The target is a response regulator, a member of the protein family that relays signals in bacterial two-component systems, and the binder is a nanobody of 120 residues.

Target sequence: MKVLLVDDEIEFVTTLSNRLGMRGIKTDVAYDGEQALERVKKDEPDVIVLDLKMPGLYGMEVLRRLSKTNPKIQVVILTGHGTDSDEEEAKRLKAFGYLRKPTDIETLADRIRGAYQYKMEQIMTAATFAEAGEFDTAKEFAKGAESPKTVGELFKGEDKEGKK
Starting nanobody: DVQLVESGGGLVQPGGSLRLSCAASGDTISSYEMGWYRQAPGKQRELVATITSSGTPYYADSVKGRFTISRDNAKNTVYLQMNSLRPEDTAVYYCNADGLLGSDGGPGYWGQGTLVTVSS

In silico complex, binder last:
């Protein structure tokens, strides 16, 4: 599991990286939106923990760009400055989760693990449909642009809502 | 505000033991995750051990089985029991207290450090 933490508060994000590391969550860090996008190009993470309000490129714009260029990345928002409309926009852009500061580290760690698990389930769902010869359905899951209504939705001989 | 003061550092022979203490004042530590970091000369500061507010410990691989972190909230104190000490454990050891993520926007509170030297 590759995790990128994005926050302009350097000491906060460095300490958070250390504490997550002790919990078995290895992280890399970026201190602004442009640095985050550069890091994604060099080494695509599985999960990004993203602050919305940063100097320069805003976190919502980072999310918007990633939703187009790297839709398999699972984004968890962690912010102290979000509005209800920011949360709605994050959902529209398929962010996995939205956490408001302050929050405890166990909640964040669980959300990161949940985001990774969701990504792996999307990959497994795509592989199972391809093995069964359902290549159009497999392509939709492999893109990460579509999700079942519930995490853990079964496939392979079960009546599941395919996705449009 | 939390003020942290470490004590118990010193010179010890390889294979020896030391117990570090971190006394907190200004606020209770009961809601904080407490940690020990160390910094050897010319090296980056590294996290050695943490203990959650509920008492769950975590350790760096380099110290697992040799070091034990504990907390005594009634005494407002955190301990690091260091056994089977090696020359590579030589460092300044810092105590740290962290609250909720982003609650005061900072990385928490730090002590000034205590020196541990492991040498024959």
């Amino acid at each position: 599991m590759k995790v990128l933490l994005v926050d302009d508060e350097i000491e906060f994000v460095t300490t958070l990286s250390n504490r997550l590391g002790m919990r078995g969550i290895k992280t890399d860090v970026a201190y602004d939106g442009e640095q985050a996008l550069e890091r994604v190009k060099k080494d695509e993470p599985d999960v990004i923990v993203l602050d919305l309000k940063m100097p320069g490129l805003y976190g919502m714009e980072v999310l918007r760009r990633l939703s187009k260029t790297n839709p398999k990345i699972q984004v968890v928002i962690l912010t102290g400055h979000g509005t209800d409309s920011d949360e709605e926009e994050a959902k529209r852009l398929k962010a996995f989760g939205y956490l408001r500061k302050p929050t405890d580290i166990e909640t964040l760690a669980d959300r990161i693990r949940g985001a990774y698990q969701y990504k792996m389930e999307q990959i497994m769902t795509a592989a199972t449909f391809a093995e069964a010869g359902e290549f159009d359905t497999a392509k939709e899951f492999a893109k990460g642009a579509e999700s079942p209504k519930t995490v853990g939705e079964l496939f392979k001989g079960e009546d599941k809502e395919g996705k449009k | 505000d939390v003020q942290l003061v470490e004590s118990g550092g010193g010179l010890v022979q390889p294979g020896g033991s030391l117990r570090l203490s971190c006394a907190a004042s200004g606020d209770t530590i009961s809601s904080y995750e407490m940690g020990w970091y160390r910094q050897a000369p010319g090296k980056q500061r590294e996290l050695v051990a943490t203990i959650t507010s509920s008492g769950t410990p975590y350790y760096a691989d380099s110290v697992k089985g040799r070091f034990t972190i504990s907390r005594d909230n009634a005494k407002n104190t955190v301990y690091l029991q260091m056994n089977s000490l090696r020359p590579e454990d030589t460092a300044v050891y810092y105590c740290n207290a962290d609250g909720l993520l982003g609650s005061d926007g900072g990385p928490g509170y730090w002590g000034q450090g205590t020196l541990v030297t492991v040498s024959s």

Each effect described here rests on how a structure prediction model scores the interface; the poses are computed too, and nothing has been measured at the bench. Residues are numbered sequentially along each chain as shown, so the nanobody numbers may differ from standard antibody schemes.

The starting nanobody sits against two neighbouring parts of the target. One is a helix carrying Glu11, Phe12, Leu16, Asn18, Arg19, Met22 and Arg23, which offers a mix of oily surface and positive charge. The other is the loop Pro102, Thr103 and Asp104, running into a helix with Ile105, Glu106 and Leu108. From the nanobody, Glu33 in CDR1 forms salt bridges with Arg19 and Arg23, though it also lies near the like-charged Glu106. Framework Leu47 rests against Asn18, Arg19 and Met22, and Tyr58 in CDR2 covers Met22 and Arg23. In CDR3, Asp98 pairs with Arg19, Leu100 lies on the 102–104 loop, and Leu101 reaches furthest into the oily surface, between Phe12, Leu16, Ile105 and Leu108. This nanobody is the first parent.

The first variant is Y58W/P107R. In the parent, Tyr58 lies over Met22 and Arg23, while Pro107, towards the end of CDR3, rests on Glu11. The pair ranks far worse, and the parent stays. The model no longer settles on a placement for the nanobody, so there are no new contacts to read. With two substitutions made together, neither can be blamed from this result alone.

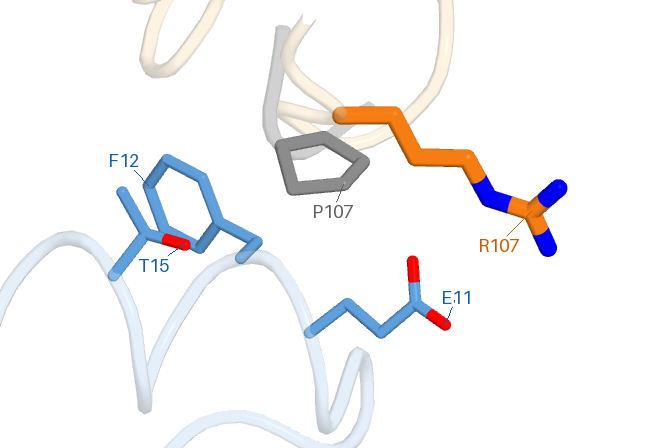
P107R, with the variant laid onto the parent's pose, near the target's Glu11, Phe12 and Thr15; the old side chain is gray, the new one orange and the target's residues blue. Only one of the repeated predictions is pictured each time, with dashes for its possible hydrogen bonds; a bond that most other predictions lack is treated as absent in the text.

Next comes S103E, a single substitution in CDR3. Ser103 is small and only grazes the target's Pro102, and glutamate puts a longer, negatively charged side chain there. This variant is predicted to bind less well than the parent, which is kept. Glu103 does find contacts, lying against Gly80 and His81 with a hydrogen bond to His81. More contact at one residue evidently isn't enough here, and the contacts listed don't show what is lost in exchange.

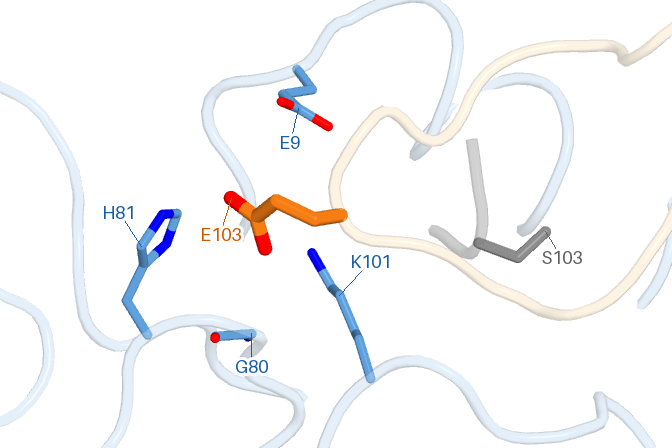
S103E, with the old binder laid onto the new pose, near the target's Gly80, His81 and Lys101.

Y58W now appears by itself. The parent's Tyr58 is an aromatic side chain with a polar hydroxyl, set against Met22 and Arg23; tryptophan is also aromatic, but larger and without that hydroxyl. Predicted binding is far weaker, and the parent remains. Once more the model reaches no dependable placement. The likely reason is that tryptophan's extra bulk doesn't suit the space tyrosine fills.

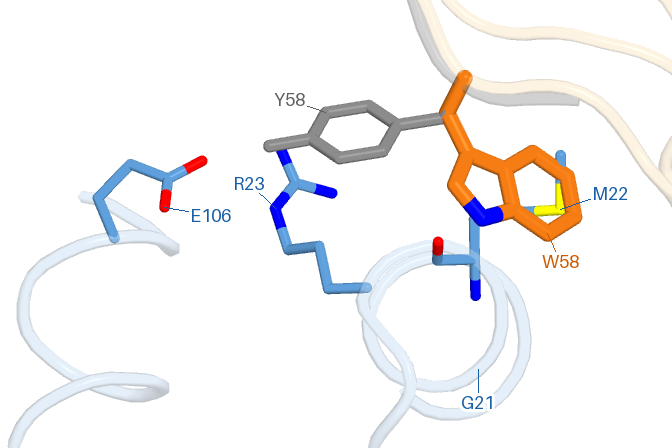
Y58W, with the variant laid onto the parent's pose, near the target's Met22, Arg23 and Glu106.

Y58S goes the other way at the same position, replacing the large ring over Met22 and Arg23 with a very small polar side chain. It ranks far worse, so the parent is unchanged. The predicted complex loses its definition. Serine keeps a hydroxyl but has no ring, and probably leaves much of the surface around Met22 uncovered.

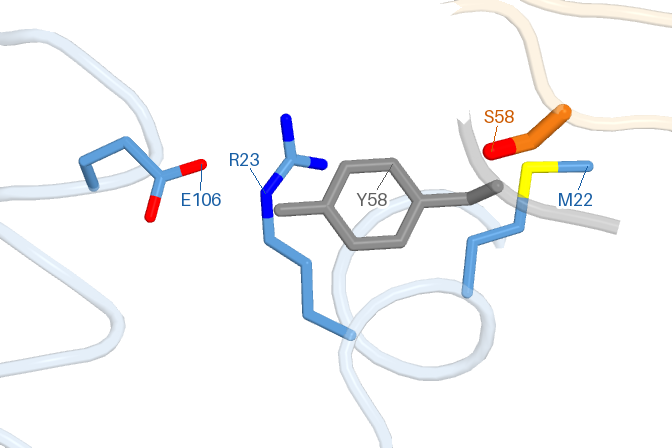
Y58S, near the target's Met22, Arg23 and Glu106.

Y59M/D98S/G99F/L101F changes one residue in CDR2 and three in CDR3. Tyr59 grazes Met22 and Gly99 grazes Arg19. Asp98 makes the salt bridge with Arg19, and Leu101 fills the pocket around Phe12, Leu16, Ile105 and Leu108, while its backbone hydrogen-bonds with the backbone of Thr103. The combination is predicted to impair binding severely, and the parent holds its place. No reliable pose emerges. Serine cannot replace aspartate's charge beside Arg19, which may contribute, but four simultaneous substitutions leave the cause open.

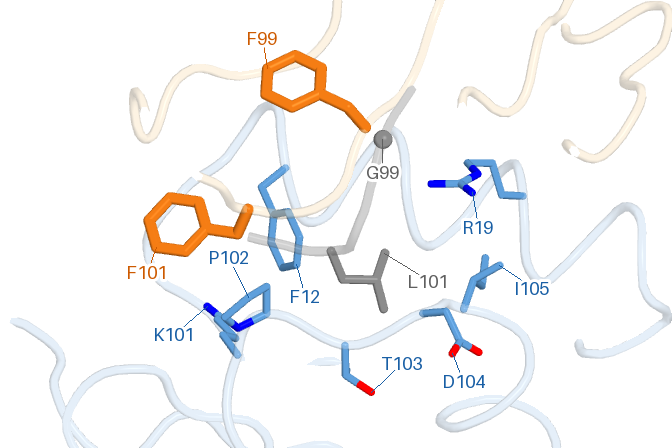
L101F and G99F, with the variant laid onto the parent's pose, near the target's Phe12, Arg19, Thr103 and Ile105.

E33W tests CDR1. Glu33 is the residue that bridges to both Arg19 and Arg23, and tryptophan swaps its negative charge for a large, uncharged aromatic ring. The variant ranks far worse than the parent, which carries on. The model cannot place the nanobody with any assurance. Losing the only negative charge that faces both arginines is a plausible reason.

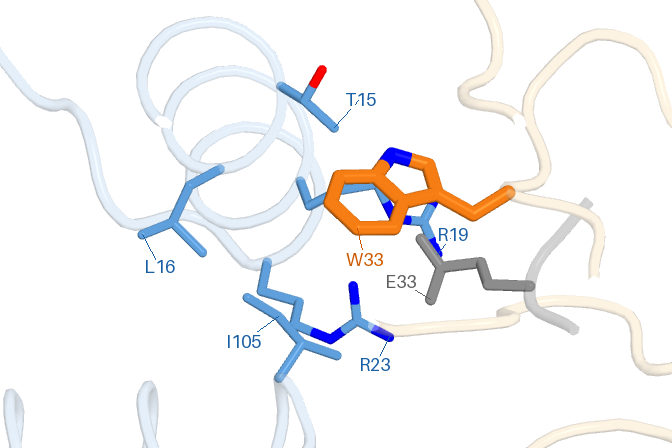
E33W, near the target's Thr15, Leu16, Arg19 and Arg23.

In E33K, the same glutamate, with its two salt bridges, becomes lysine, so the charge is reversed rather than removed. Predicted binding drops by a large margin, and the parent stands. The pose is again unsettled. A positive side chain facing Arg19 and Arg23 would be expected to repel them, and being near Glu106 does not appear to compensate.

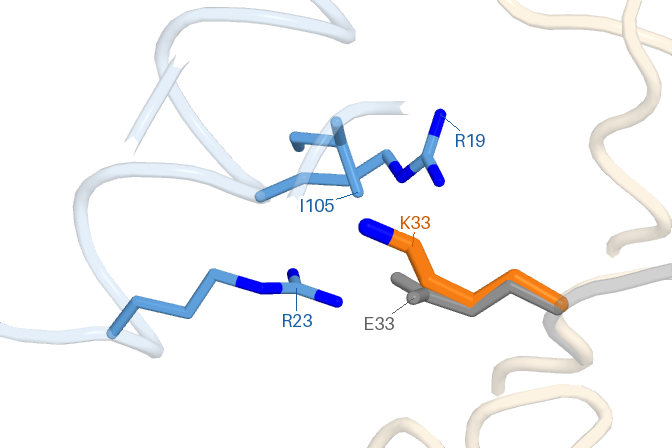
E33K, with the variant laid onto the parent's pose, near the target's Arg19, Arg23 and Ile105.

Y59L/G99A/L100I/S103Q is made of mostly modest changes in size. Tyr59 and Gly99 have slight contacts with Met22 and Arg19, Ser103 has a slight one with Pro102, and Leu100 lies firmly on Pro102, Thr103 and Asp104. Modest or not, the set ranks far worse, and the parent is retained. There is no trustworthy complex to inspect, and the contacts don't say which substitution matters. Isoleucine is as oily as leucine but branches differently, so shape at position 100 is one possibility among several.

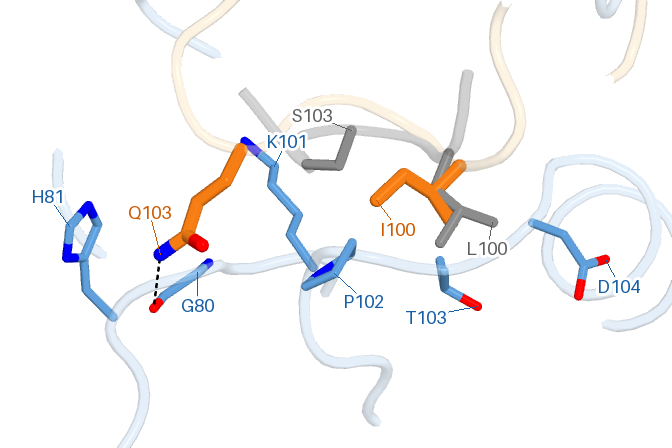
L100I and S103Q, near the target's His81, Pro102, Thr103 and Asp104.

E33Y/Y58L/G105F/G106D alters all three CDRs. It replaces Glu33, with its arginine salt bridges, and Tyr58, which covers Met22 and Arg23. It also changes two CDR3 glycines: Gly105 has no steady contact with the target, and Gly106 only skims Phe12. The outcome is a much weaker predicted interface, and the parent is not replaced. The model finds no convincing pose. Tyrosine at 33 lacks the charge that answers the arginines, a likely part of the problem, though the other three substitutions could each add to it.

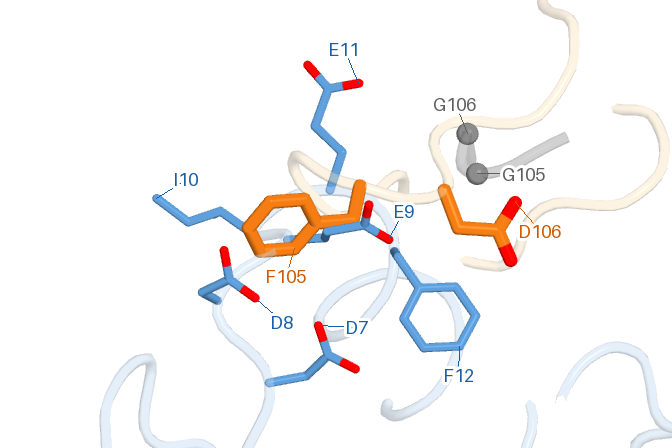
G105F and G106D, with the variant laid onto the parent's pose, near the target's Glu9, Glu11 and Phe12.

Y58R returns to CDR2 as a single substitution. The ring over Met22 and Arg23 gives way to a long, positively charged side chain. The model ranks this variant far below the parent, which stays in use. The interface is not predicted with confidence. Arginine beside the target's own Arg23 brings like charges together, and that probably counts against it in this background.

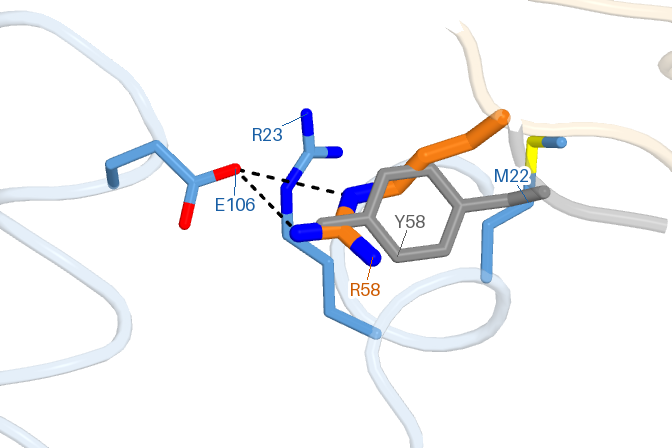
Y58R, near the target's Met22, Arg23 and Glu106.

T52N is also in CDR2. Thr52 makes only passing contact with Arg23 and Glu106, and asparagine offers a slightly longer side chain ending in a polar amide. This variant ranks better and becomes the new parent. Asn52 now hydrogen-bonds to Glu106. Around it, Tyr58 gains a hydrogen bond to Glu106 as well, and framework Ala60 comes to rest on Met22. An amide is well suited to bonding with a carboxylate, so the gain plausibly starts there.

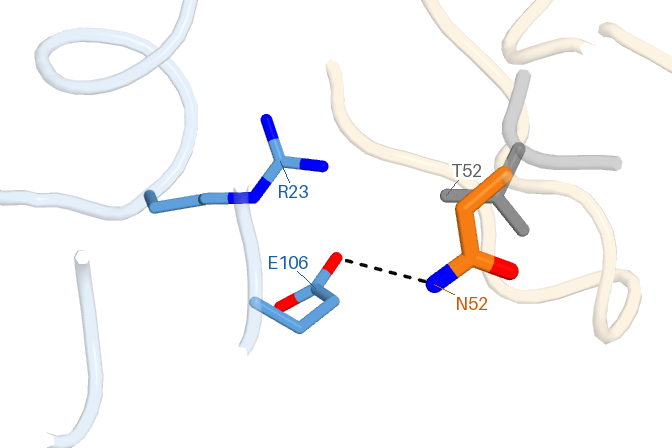
T52N, near the target's Arg23 and Glu106.

Y58R/D98T/G99L/P107D is built on that parent. Tyr58 now covers Met22 and Arg23 and bonds to Glu106, Asp98 holds its salt bridge with Arg19, Gly99 grazes Arg19, and Pro107 rests on Glu11. The result is about level with the parent, which is kept. Arg58 still covers Met22 and Arg23 and forms a salt bridge with Glu106, despite the nearby like charge of Arg23. Thr98 hydrogen-bonds to Arg19, Leu99 has no steady contact, and Asp107 touches Glu11 and Thr15 although it shares Glu11's charge. Elsewhere Tyr37 gains contact with Asn18, while Asn52 loses its bond to Glu106. Gains and losses seem to cancel, but the separate effects can't be told apart.

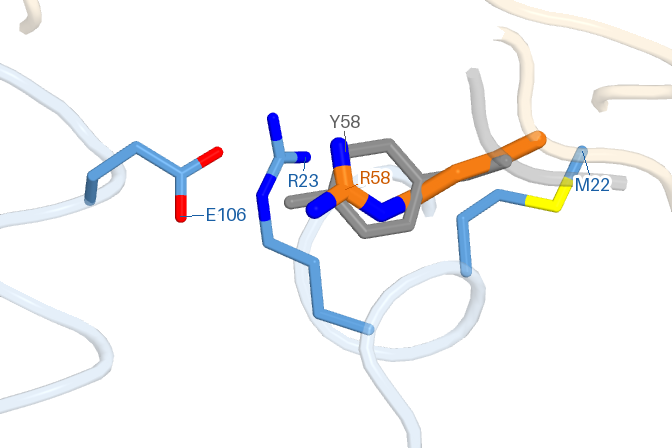
Y58R, near the target's Met22, Arg23 and Glu106.

D98Q/L100M changes two CDR3 contact residues. Asp98 touches Arg19 and forms a salt bridge with it, and Leu100 lies on Pro102, Thr103 and Asp104. Predicted binding is stronger, and this variant takes over as the parent. Gln98 still rests on Arg19, now without the salt bridge, and Met100 keeps all three of leucine's contacts. Nothing in those contacts explains the improvement. They show only that the charge at 98 is dispensable here, and that methionine, flexible and oily, can cover the same loop.

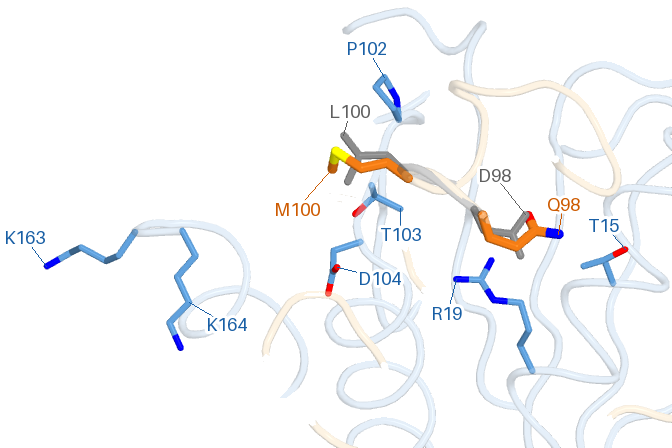
L100M and D98Q, near the target's Thr15, Arg19, Pro102 and Thr103.

E33M/Y58Q/G99W/L101F touches all three CDRs. The parent's Glu33 bridges to Arg19 and Arg23, Tyr58 covers Met22 and Arg23 and bonds to Glu106, Gly99 skims Arg19, and Leu101 sits among Phe12, Leu16, Ile105 and Leu108. The combination ranks far worse, leaving the parent as it was. The predicted arrangement falls apart. Methionine removes the charge facing the two arginines, a reasonable suspect, but the effects of the four substitutions are not separated.

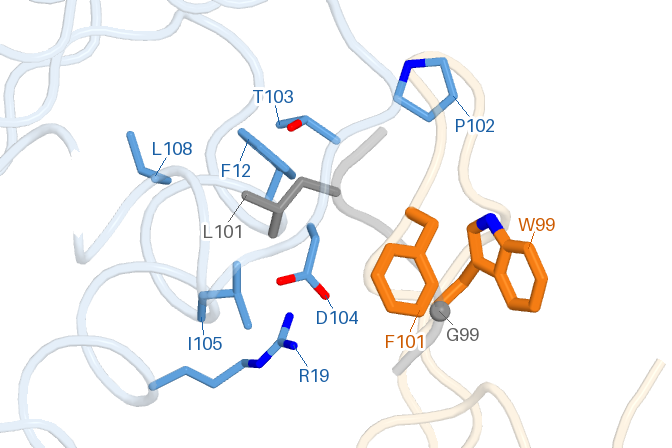
L101F and G99W, with the variant laid onto the parent's pose, near the target's Phe12, Arg19, Ile105 and Leu108.

G99P/S103E/D104S/P107R is entirely in CDR3. Gly99 and Ser103 have only light contacts, with Arg19 and Pro102 respectively, Asp104 has none that is steady, and Pro107 rests on Glu11. The variant is predicted to improve binding, and it becomes the parent. Glu103 now lies against Pro102, and Gln98 adds Thr15 to its contacts. Pro99 still only skims Arg19, Ser104 stays clear of the target, and Arg107 touches Glu11 lightly. Glutamate's greater length may help it cover Pro102, but the gain belongs to the set. The same S103E substitution alone, in the starting nanobody, ranks worse and lands on different target residues.

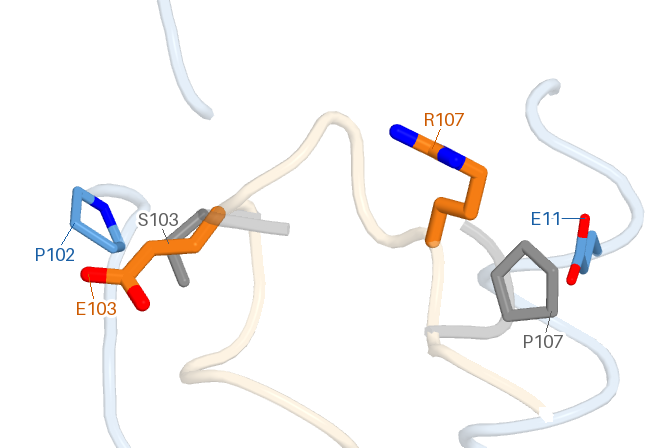
P107R and S103E, with the old binder laid onto the new pose, near the target's Glu11 and Pro102.

Q98E/M100F/G102R/E103A reworks the same loop. Gln98 touches Thr15 and Arg19, Met100 covers Pro102, Thr103 and Asp104, Gly102 skims Phe12 and Lys101, and Glu103 lies on Pro102. This one ranks far worse, so the parent continues. Here the new contacts can be read. Glu98 keeps its neighbours, but Phe100 holds only Asp104, and Ala103 shifts from Pro102 to Lys101. Arg102 lightly meets Lys101 and Pro102, while Arg107 gains a salt bridge with Glu11. The rigid ring at 100 may follow the loop less well than methionine does, though that is one change among four.

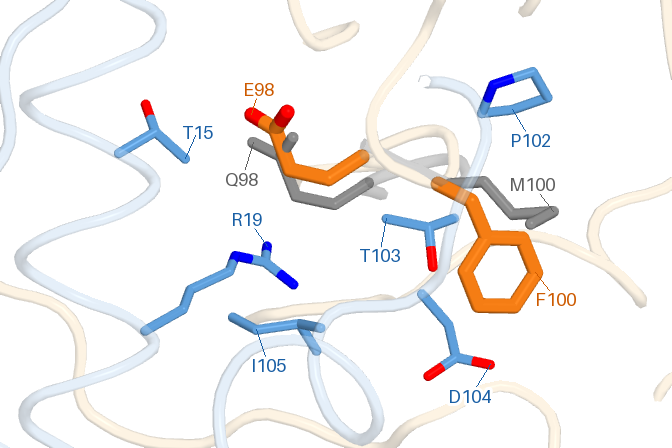
M100F and Q98E, near the target's Arg19, Pro102, Thr103 and Asp104.

G102S/G108S adds a small polar side chain at two CDR3 glycines. Gly102 lightly meets Phe12 and Lys101, and Gly108 grazes Glu11. The pair is predicted to weaken binding, and the parent remains in place. Ser102 trades the touch on Phe12 for one on Pro102, Ser108 still grazes Glu11, and Glu103 loses its contact with Pro102. Even a small side chain at 102 may disturb its neighbour, but Ser108 could share the blame.

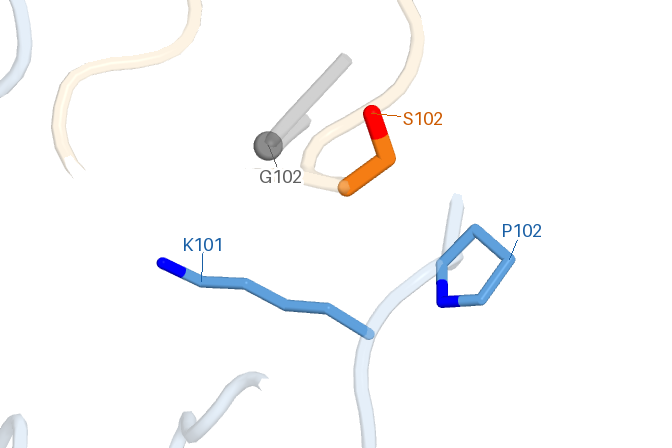
G102S, near the target's Lys101 and Pro102.

Y58W is tried again, this time in the improved background, where Tyr58 both covers Met22 and Arg23 and hydrogen-bonds to Glu106. It ranks far worse, and the parent stays. The model once again fails to commit to a pose. Tryptophan's larger size remains a likely reason, and it also lacks the hydroxyl that tyrosine brings close to Glu106.

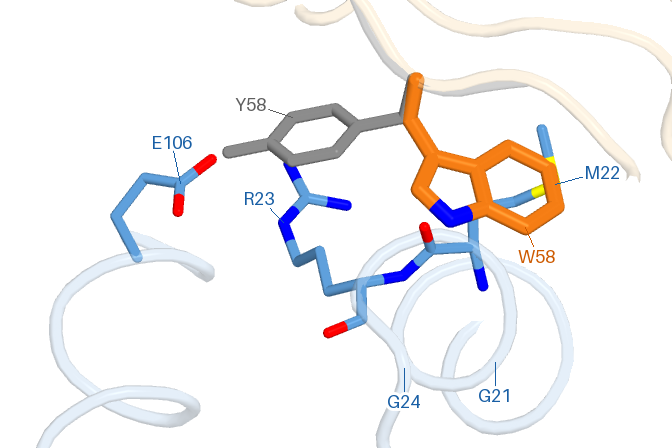
Y58W, with the variant laid onto the parent's pose, near the target's Met22, Arg23 and Glu106.

The best design overall is therefore the G99P/S103E/D104S/P107R variant, which also carries T52N, D98Q and L100M. It ranks far better than the starting nanobody, and its interface is predicted with confidence.

Best design: DVQLVESGGGLVQPGGSLRLSCAASGDTISSYEMGWYRQAPGKQRELVATINSSGTPYYADSVKGRFTISRDNAKNTVYLQMNSLRPEDTAVYYCNAQPMLGESGGRGYWGQGTLVTVSS

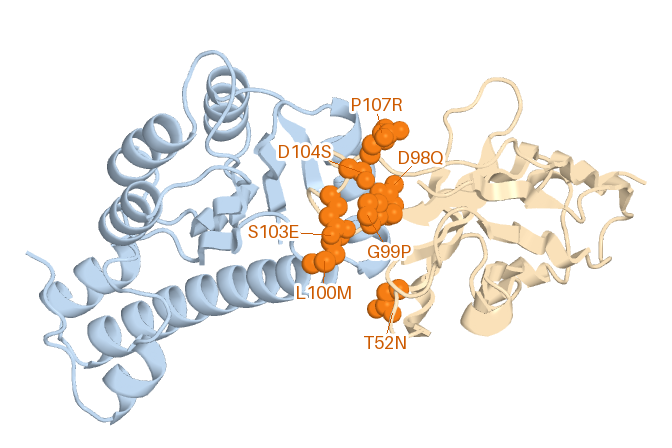
The whole final complex, with the target in pale blue, the binder in pale orange, and the side chains that differ from the start shown as orange spheres.

What does this target want from a binder? Above all, the predictions favor a negative charge facing Arg19 and Arg23. Glutamate at 33 supplies it: tryptophan and lysine each fail there alone, and tyrosine and methionine appear only in combinations that fail.

Next to it, the patch formed by Met22, Arg23 and Glu106 favors tyrosine at 58, which offers both a ring and a hydroxyl. Tryptophan, serine and arginine all rank far worse as single substitutions. Arginine holds level only once, alongside other changes, so it isn't ruled out in every background. Asparagine at 52, bonding to Glu106, is the clearest single gain.

The oily pocket around Phe12, Leu16, Ile105 and Leu108 is filled by Leu101. Phenylalanine there appears only in two failed combinations, so leucine is the safer choice, not a proven requirement. Over Pro102, Thr103 and Asp104, leucine and methionine both serve at position 100; isoleucine and phenylalanine appear only in variants that rank far worse, each with other changes.

At 98, contact with Arg19 seems to matter more than a full charge, since glutamine sits in the best design. Glu103 is worth having only in the right setting: it ranks worse alone in the start, yet belongs to the set that improves the later parent. Gly102 is best left alone, with the caution that neither serine nor arginine was tested there by itself. The broad advice is to keep Glu33 and Tyr58, add polar reach towards Glu106, and be wary of bulky or positively charged replacements beside the two arginines.